# Fitting a nanobody to the helices of an integrase

A protein surface that mixes oily and polar groups sets a binder two tasks. It must cover the nonpolar side chains closely enough to displace water, and it must avoid burying polar groups without partners. The site here, on an integrase from Gammaproteobacteria, is such a surface: its helices carry tyrosine, methionine and leucine, with charged residues close by.

The target sequence is: MEQWVRERVDTYLRHGGKTSRRAMVKRLIAILLDIRQYEPGVRQPPQIGRAHIHRYWARQSQLADRTRQDHWYALCLLWALLERPGEPPKPPLV

The starting binder, a nanobody, is: QVQLQESGGGSVQAGGSLTLSCAASGYTFSNYAMGWFRQAPGKENEGVAAISSNGGSTTYADSVKGRFTISRDNAKDTVYLRMNSLKPEDTAIYYCASLIILSLSPEFVLYWGQGTQVTVSS

Co-folded model of the target and the binder:
């Protein structure tokens, strides 16, 4: 998980506001480690599908709206690194 | 290797027009929102315009609304910025960018272009 992300974000981390970019990358790694812990078939990020993200949101139902938005931004980074069209599933409304 | 190459910059008199182009290669351009950002000497980088991956949504900085138009041609892997009614304060280096999301915030830029100079004389 961590190695896959770090191999692909080098250019992203070198440009612009480095503190906020590092925080987004750390958040993505934490999300991926959570998904790997609870999803036996997921070993690497390319195996993550929309259903895994929906179940991730169910595990995070107590997060504040602002925190869920930050997690969703990190998942948007994942979608971009995977070169997937569209957007990841948004958190459910509270 | 992702490459974003801007063109169409130059010098123009106030009230004039320019169109910037950005050719993308090394990735699937149609999967990404795209943006234009600018940096004047001694100032922070600012988002100018952004367009969604399919071209269906656009957003603009208040300072350029009604004067600038972003568009894209996914068949040519190219994004455009048409700039009308140019003012001296539009003088900057303009950067094409691939975006993580449709946003004018630089923190959501995934790939940056090389930059092209636009100079507007009074």
């Amino acid at each position: 998980m961590e190695q896959w992300v770090r191999e692909r974000v080098d250019t992203y981390l070198r440009h612009g506001g480095k503190t906020s970019r590092r925080a987004m990358v750390k958040r993505l790694i934490a999300i991926l480690l959570d998904i790997r812990q609870y999803e036996p078939g997921v070993r690497q990020p390319p195996q993550i599908g929309r259903a895994h993200i929906h179940r991730y949101w169910a595990r995070q139902s107590q997060l504040a709206d602002r925190t869920r938005q930050d997690h969703w931004y990190a998942l948007c980074l994942l979608w971009a690194l995977l070169e997937r069209p569209g957007e990841p599933p948004k958190p459910p409304l509270v | 290797q992702v490459q974003l190459q801007e063109s169409g910059g130059g010098s123009v008199q106030a009230g004039g027009s320019l169109t910037l182009s950005c050719a993308a290669s090394g990735y699937t351009f149609s999967n990404y929102a795209m943006g234009w950002f600018r940096q004047a000497p001694g100032k922070e980088n600012e988002g100018v315009a952004a367009i969604s991956s399919n071209g269906g949504s656009t957003t603009y900085a208040d300072s350029v609304k009604g004067r600038f138009t972003i568009s894209r041609d996914n068949a040519k892997d190219t994004v455009y910025l048409r700039m009308n009614s140019l003012k001296p304060e539009d003088t900057a280096i303009y950067y094409c960018a691939s975006l993580i999301i449709l946003s004018l915030s630089p923190e959501f830029v995934l790939y940056w272009g090389q930059g092209t100079q636009v100079t507007v004389s009074s």

Residues are numbered sequentially along each chain, without an antibody numbering scheme. All structures and outcomes here are a model's predictions, plausible but untested by experiment.

At the start, the binder's CDR3 loop lays Ile100, Ile101, Phe108 and Leu110 against the target's helices, while its backbone hydrogen-bonds to the target's Tyr12 and Arg21. CDR1 meets the target around Ala80, Glu83 and Pro85. Each design is compared with the incumbent, the best so far, and its substitutions carry forward only if it takes that place.

## CDR3 and the helical face

Change: F108M. Predicted effect on the binder's hold on the target: neither tighter nor looser. The binder's Phe108 lies against the target's Met24 and Tyr73, and methionine keeps only Tyr73. New contacts elsewhere, from the binder's Tyr32 to Glu83 and Leu110 to Ala80, may offset the loss. The starting design remains the incumbent.

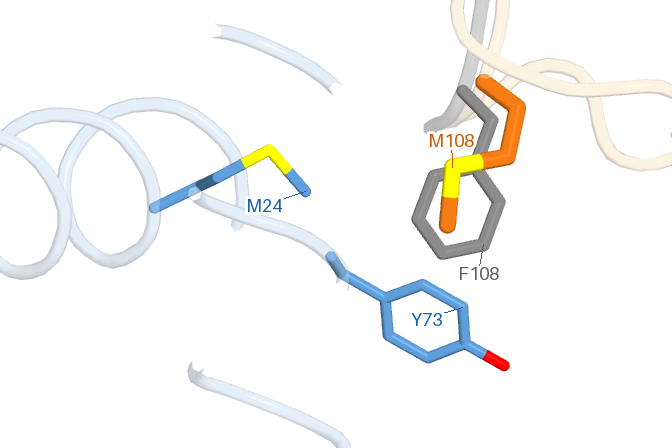
F108M beside the target's Met24 and Tyr73, with the old side chain in gray, the new one in orange and target residues in blue. These views use one predicted model apiece and draw its polar contacts as dashes; the text goes by what most predictions agree on, which may be fewer bonds.

Once I100L is introduced, the predicted interaction weakens. The binder's Ile100 nestles among the target's Tyr12, Cys76 and Leu77, but with leucine the model cannot place the binder reliably. The two residues are isomers that branch at different carbons, so shape probably matters here as well as greasiness. Isoleucine stays.

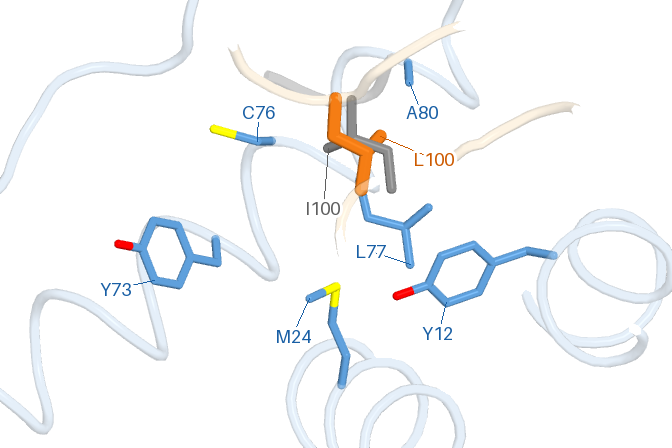
I100L among the target's Tyr12, Met24, Tyr73, Cys76, Leu77 and Ala80.

I101L leaves predicted binding essentially unchanged. Like isoleucine, leucine touches the target's Tyr73 and Cys76. The same swap one position along thus seems easier to accommodate, though it earns no place in the incumbent.

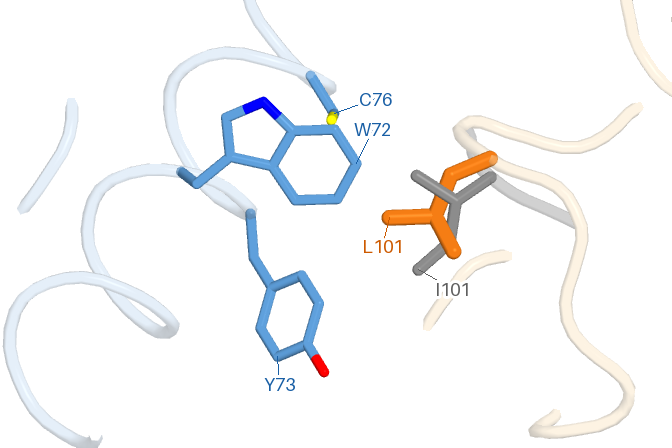
I101L near the target's Trp72, Tyr73 and Cys76.

With I100L+I101L+L110D, modelled binding weakens sharply, and no dependable complex emerges. The drop exceeds that of I100L alone. Aspartate puts a charge where the binder's Leu110 meets the ring of the target's Tyr12, a plausible extra cost, although it is not tested alone.

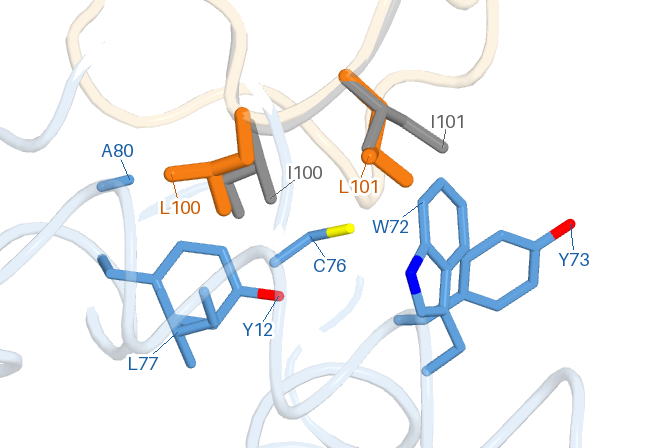
I100L and I101L, laid onto the earlier design's pose, near the target's Tyr12, Trp72, Tyr73, Cys76, Leu77 and Ala80.

Should the binder carry I100L+I101S+V109A, its affinity is expected to fall steeply. Its position on the target becomes uncertain. On top of the unfavorable Leu100, serine offers little to cover the target's Tyr73 and Cys76. The binder's Val109 bonds to Arg21 through its backbone, which alanine could in principle still do.

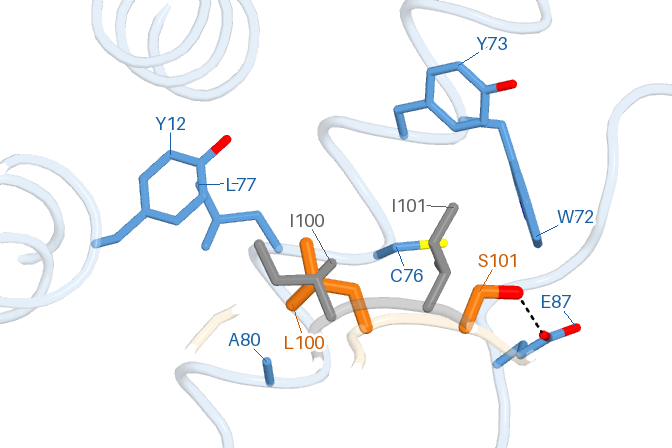
I100L and I101S with the target's Tyr12, Trp72, Tyr73, Cys76, Leu77, Ala80 and Glu87.

## CDR1 and the edges of the site

Change: Y27E+P106E+E107F. Predicted effect on the binder's hold: far looser. The binder's Pro106 and Glu107 make backbone hydrogen bonds to the target's Arg21 and Tyr12, while Tyr27 only grazes Glu83. The variant has no trustworthy pose to inspect, but a reshaped CDR3 or a new negative charge near Glu83 could contribute.

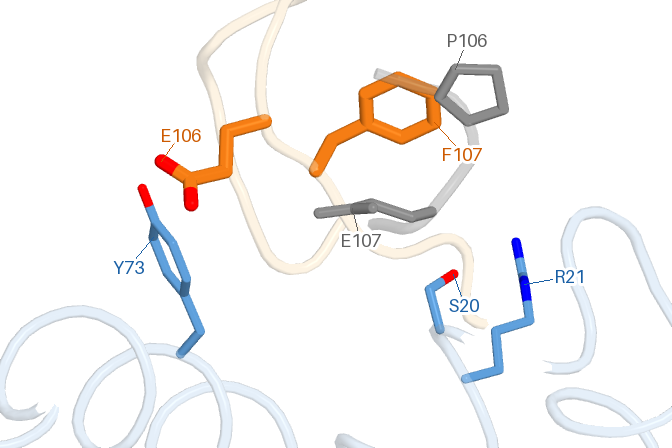
E107F and P106E, laid onto the earlier design's pose, near the target's Ser20, Arg21 and Tyr73.

Once N31I is introduced, the modelled interaction strengthens. The binder's Asn31 hydrogen-bonds to the backbone of the target's Glu83 and touches Pro85. Isoleucine gives up the bond and rests against both residues, while the binder's Leu110 gains contact with Ala80. An exposed hydrogen bond competes with water, so covering this loop with a nonpolar side chain may be worth more. This design becomes the incumbent.

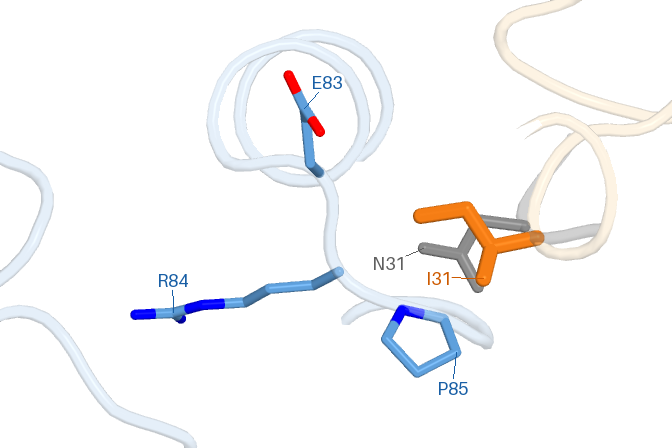
N31I beside the target's Glu83, Arg84 and Pro85.

F108I+V109Q greatly weakens predicted binding, leaving no reliable placement. The binder gives up the ring that spans the target's Met24 and Tyr73, and shorter, branched isoleucine may not reach across. Val109 only brushes Tyr12 and Arg21 in this incumbent, but glutamine's share of the loss cannot be separated out.

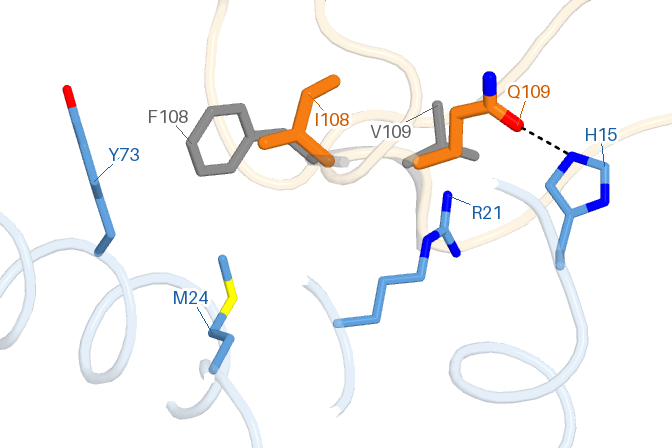
V109Q and F108I near the target's His15, Arg21, Met24 and Tyr73.

With Y32M+I101F+E107W, computed binding weakens. The binder's Met32 still touches the target's Ala80 but loses tyrosine's hydrogen bond to that backbone and its contact with Glu83. Phe101 keeps Tyr73 and loses Cys76. Trp107 leans on Ser20 without the backbone bond to Tyr12, and Ile100 also parts from Tyr12. A new hydrogen bond from the binder's Thr28 to Glu83 and a contact from Ile31 to Arg84 apparently cannot make up the difference.

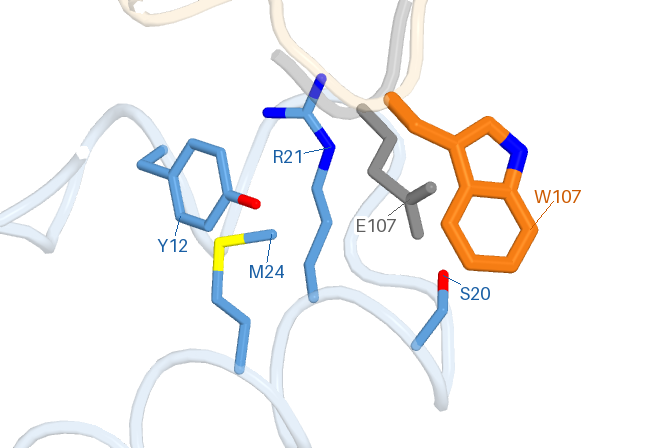
E107W with the target's Tyr12, Ser20, Arg21 and Met24.

## Side-chain shape across both loops

Should the binder carry I100R+F108W+L110Y, its predicted affinity falls a long way, and the model finds no convincing arrangement. All three side chains grow, and arginine brings a charge to the largely nonpolar patch at the target's Tyr12, Cys76 and Leu77. Crowding and the cost of burying that charge are both plausible causes.

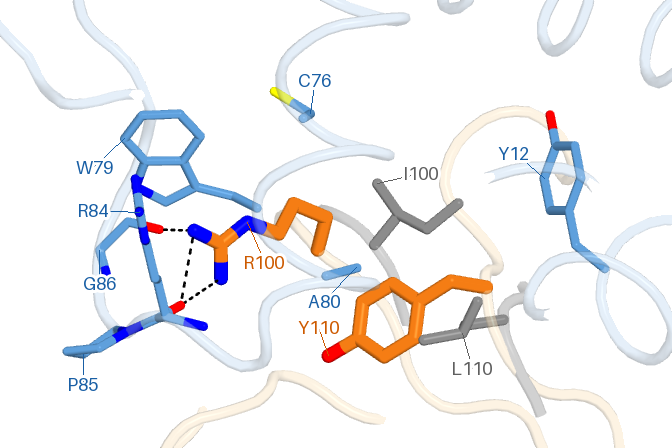
I100R and L110Y with the target's Tyr12, Cys76, Trp79, Ala80, Arg84, Pro85 and Gly86.

Change: L110I. Predicted effect on the binder's hold: about the same. The binder's Leu110 rests on the target's Ala80, whereas isoleucine merely skims Tyr12, Leu77, Ala80 and Leu81. Close packing here seems to add little, and the N31I design remains the incumbent.

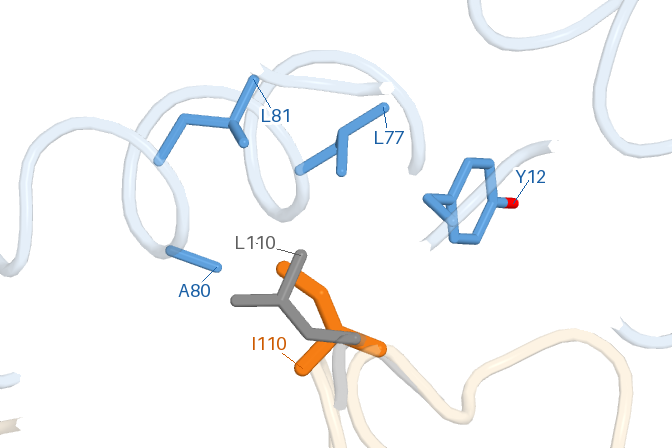
L110I near the target's Tyr12, Leu77, Ala80 and Leu81.

Once F108P is introduced, the computed interaction weakens drastically, with no credible pose. Proline lacks the reach of the binder's Phe108 toward the target's Met24 and Tyr73, and it also constrains the backbone. Since methionine is tolerated, the position probably needs a long nonpolar side chain or an unconstrained backbone more than an aromatic ring.

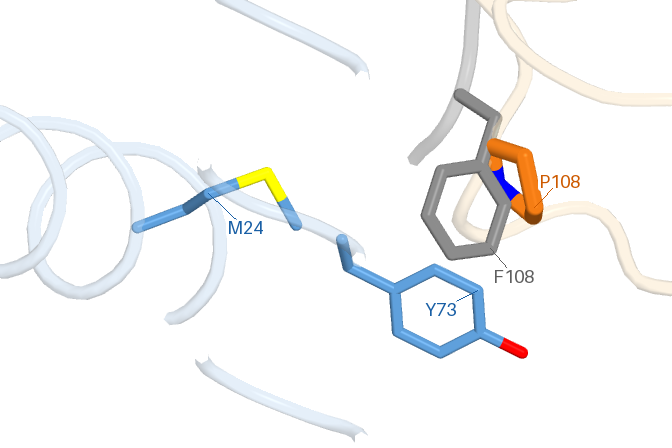
F108P beside the target's Met24 and Tyr73.

Y32W leaves predicted binding about where it is. Tryptophan stays against the target's Ala80 but loses the hydrogen bond there and the contact with Glu83. The binder's Leu110 picks up Tyr12 and Leu81, perhaps in compensation. That hydrogen bond appears dispensable, but the incumbent keeps its tyrosine.

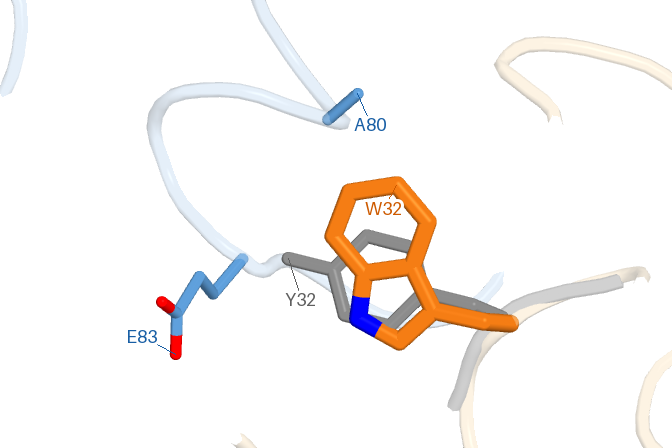
Y32W near the target's Ala80 and Glu83.

With I101Y, modelled binding holds steady. Tyrosine keeps the target's Tyr73 and trades Cys76 for Trp72. The binder's Ile100 shifts from Tyr12 and Cys76 toward Met24 and Ala80, and Leu110 leaves Ala80. The contacts seem to be redistributed without net gain, so the incumbent stands.

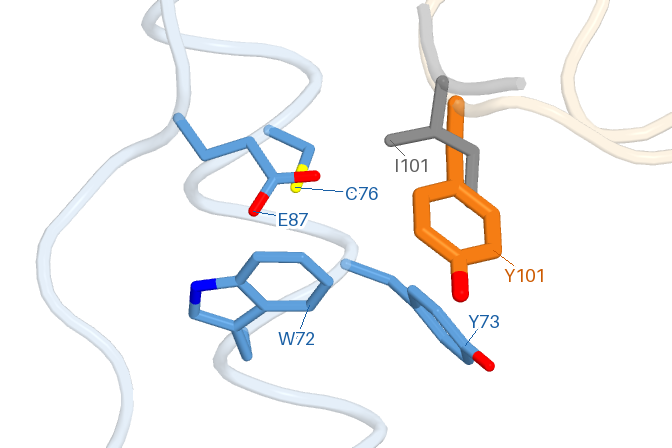
I101Y among the target's Trp72, Tyr73, Cys76 and Glu87.

## Around Tyr12, Ser20 and Glu83

Should the binder carry Y32H+I100F+P106H, its affinity is predicted to rise substantially. The binder's Phe100 keeps the target's Tyr12, Cys76 and Leu77 and also reaches Met24, suggesting that a flat ring fills this patch more fully. His32 stays against Ala80 and moves its hydrogen bond to Glu83, while His106 preserves the backbone bond to Arg21. The binder's Thr28 also bonds to Glu83, and Ile31 gains Arg84. No single substitution can be credited, and all three enter the new incumbent.

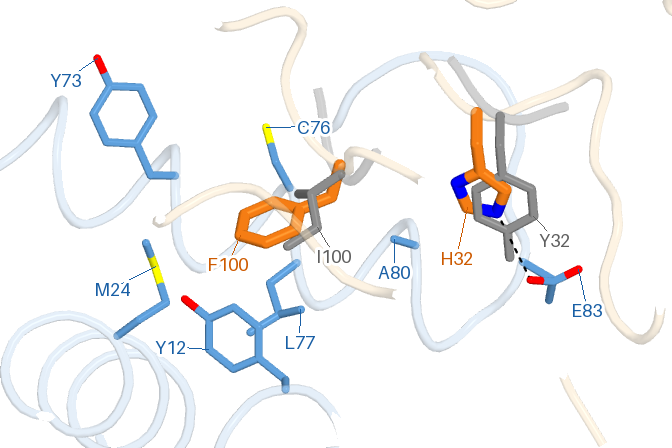
I100F and Y32H with the target's Tyr12, Met24, Tyr73, Cys76, Leu77, Ala80 and Glu83.

Change: Y27R+H32L+F100H. Predicted effect on the binder's hold: much looser. The pose is too uncertain to read. Leucine cannot reproduce the hydrogen bond from the binder's His32 to the target's Glu83, and histidine at 100 puts a smaller, polar ring into an oily patch. Any attraction between the new Arg27 and Glu83 evidently fails to rescue the combination.

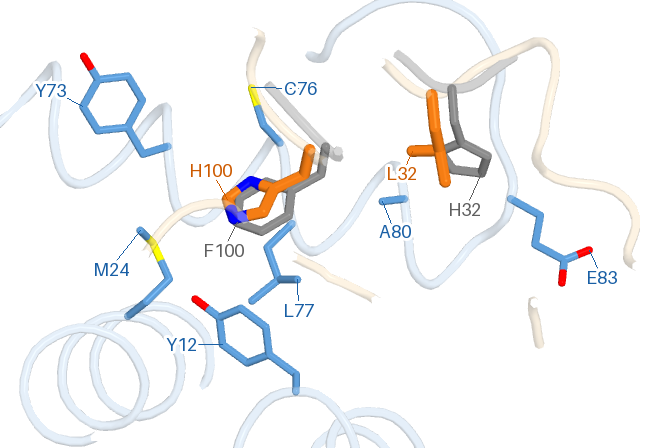
F100H and H32L with the target's Tyr12, Met24, Tyr73, Cys76, Leu77, Ala80 and Glu83.

Once I101L+E107T is introduced, the predicted interaction strengthens. The binder's Thr107 keeps the backbone bond to the target's Tyr12 and adds a hydrogen bond to Ser20, a suitable partner for a short hydroxyl side chain. Leu101 holds Tyr73 and exchanges Cys76 for Trp72. I101L alone is neutral in the starting design, which points toward threonine, though the surroundings have since changed. Both substitutions join the incumbent.

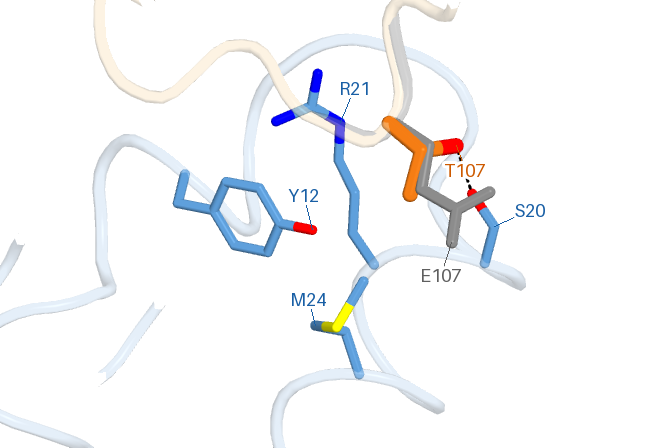
E107T with the target's Tyr12, Ser20, Arg21 and Met24.

F100V+F108Y+V109R severely weakens predicted binding, and the model can no longer settle on a complex. Valine lacks the span of the binder's Phe100, and tyrosine adds a hydroxyl near the target's Met24. Arginine brings a positive charge to a position whose backbone bonds to the target's Arg21. Any of these could be costly, and the incumbent is retained.

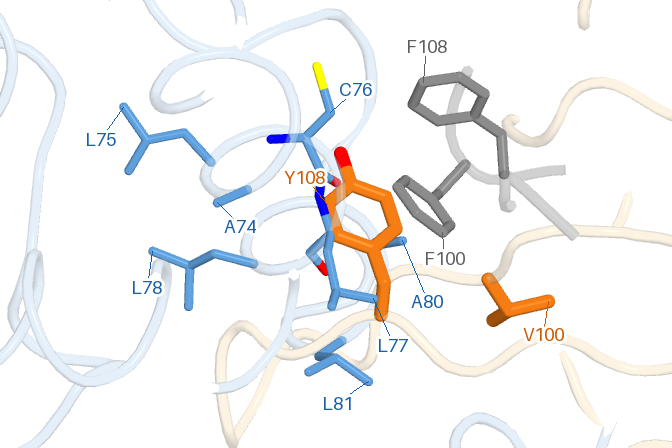
F100V and F108Y, laid onto the earlier design's pose, with the target's helix from Ala74 to Leu81.

## What this surface asks of a binder

The best design overall carries N31I+Y32H+I100F+I101L+P106H+E107T. It has a confidently modelled interface and is predicted to bind far better than the start.

Its sequence is: QVQLQESGGGSVQAGGSLTLSCAASGYTFSIHAMGWFRQAPGKENEGVAAISSNGGSTTYADSVKGRFTISRDNAKDTVYLRMNSLKPEDTAIYYCASLFLLSLSHTFVLYWGQGTQVTVSS

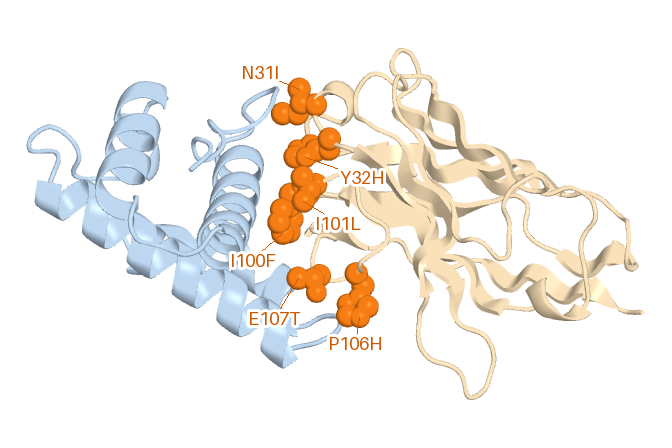
The whole final complex, with the target in pale blue, the binder in pale orange and side chains that differ from the start as orange spheres.

The predictions favor a well-fitted nonpolar center in CDR3. The binder's Phe100 covers the target's Tyr12, Met24, Cys76 and Leu77, while Phe108 spans Met24 and Tyr73, with methionine an acceptable substitute. Position 101, beside Trp72 and Tyr73, is more forgiving and accepts isoleucine, leucine or tyrosine.

Around that center, the models favor keeping the backbone bonds from binder positions 106, 107 and 109 to the target's Arg21 and Tyr12, with a small hydroxyl side chain at 107 for Ser20. The framework's Trp112 stays against the target's His15. In CDR1, a nonpolar Ile31 suits the target's loop from Glu83 to Pro85, Thr28 bonds to Glu83, and His32 covers Ala80, although its own bond to Glu83 is absent from the final model.

The clearest things to avoid are leucine at binder position 100 and proline at 108, each predicted to weaken binding on its own. Charged, polar or small residues at 100, and aspartate at 110, also look unpromising, but that evidence comes only from designs with several substitutions.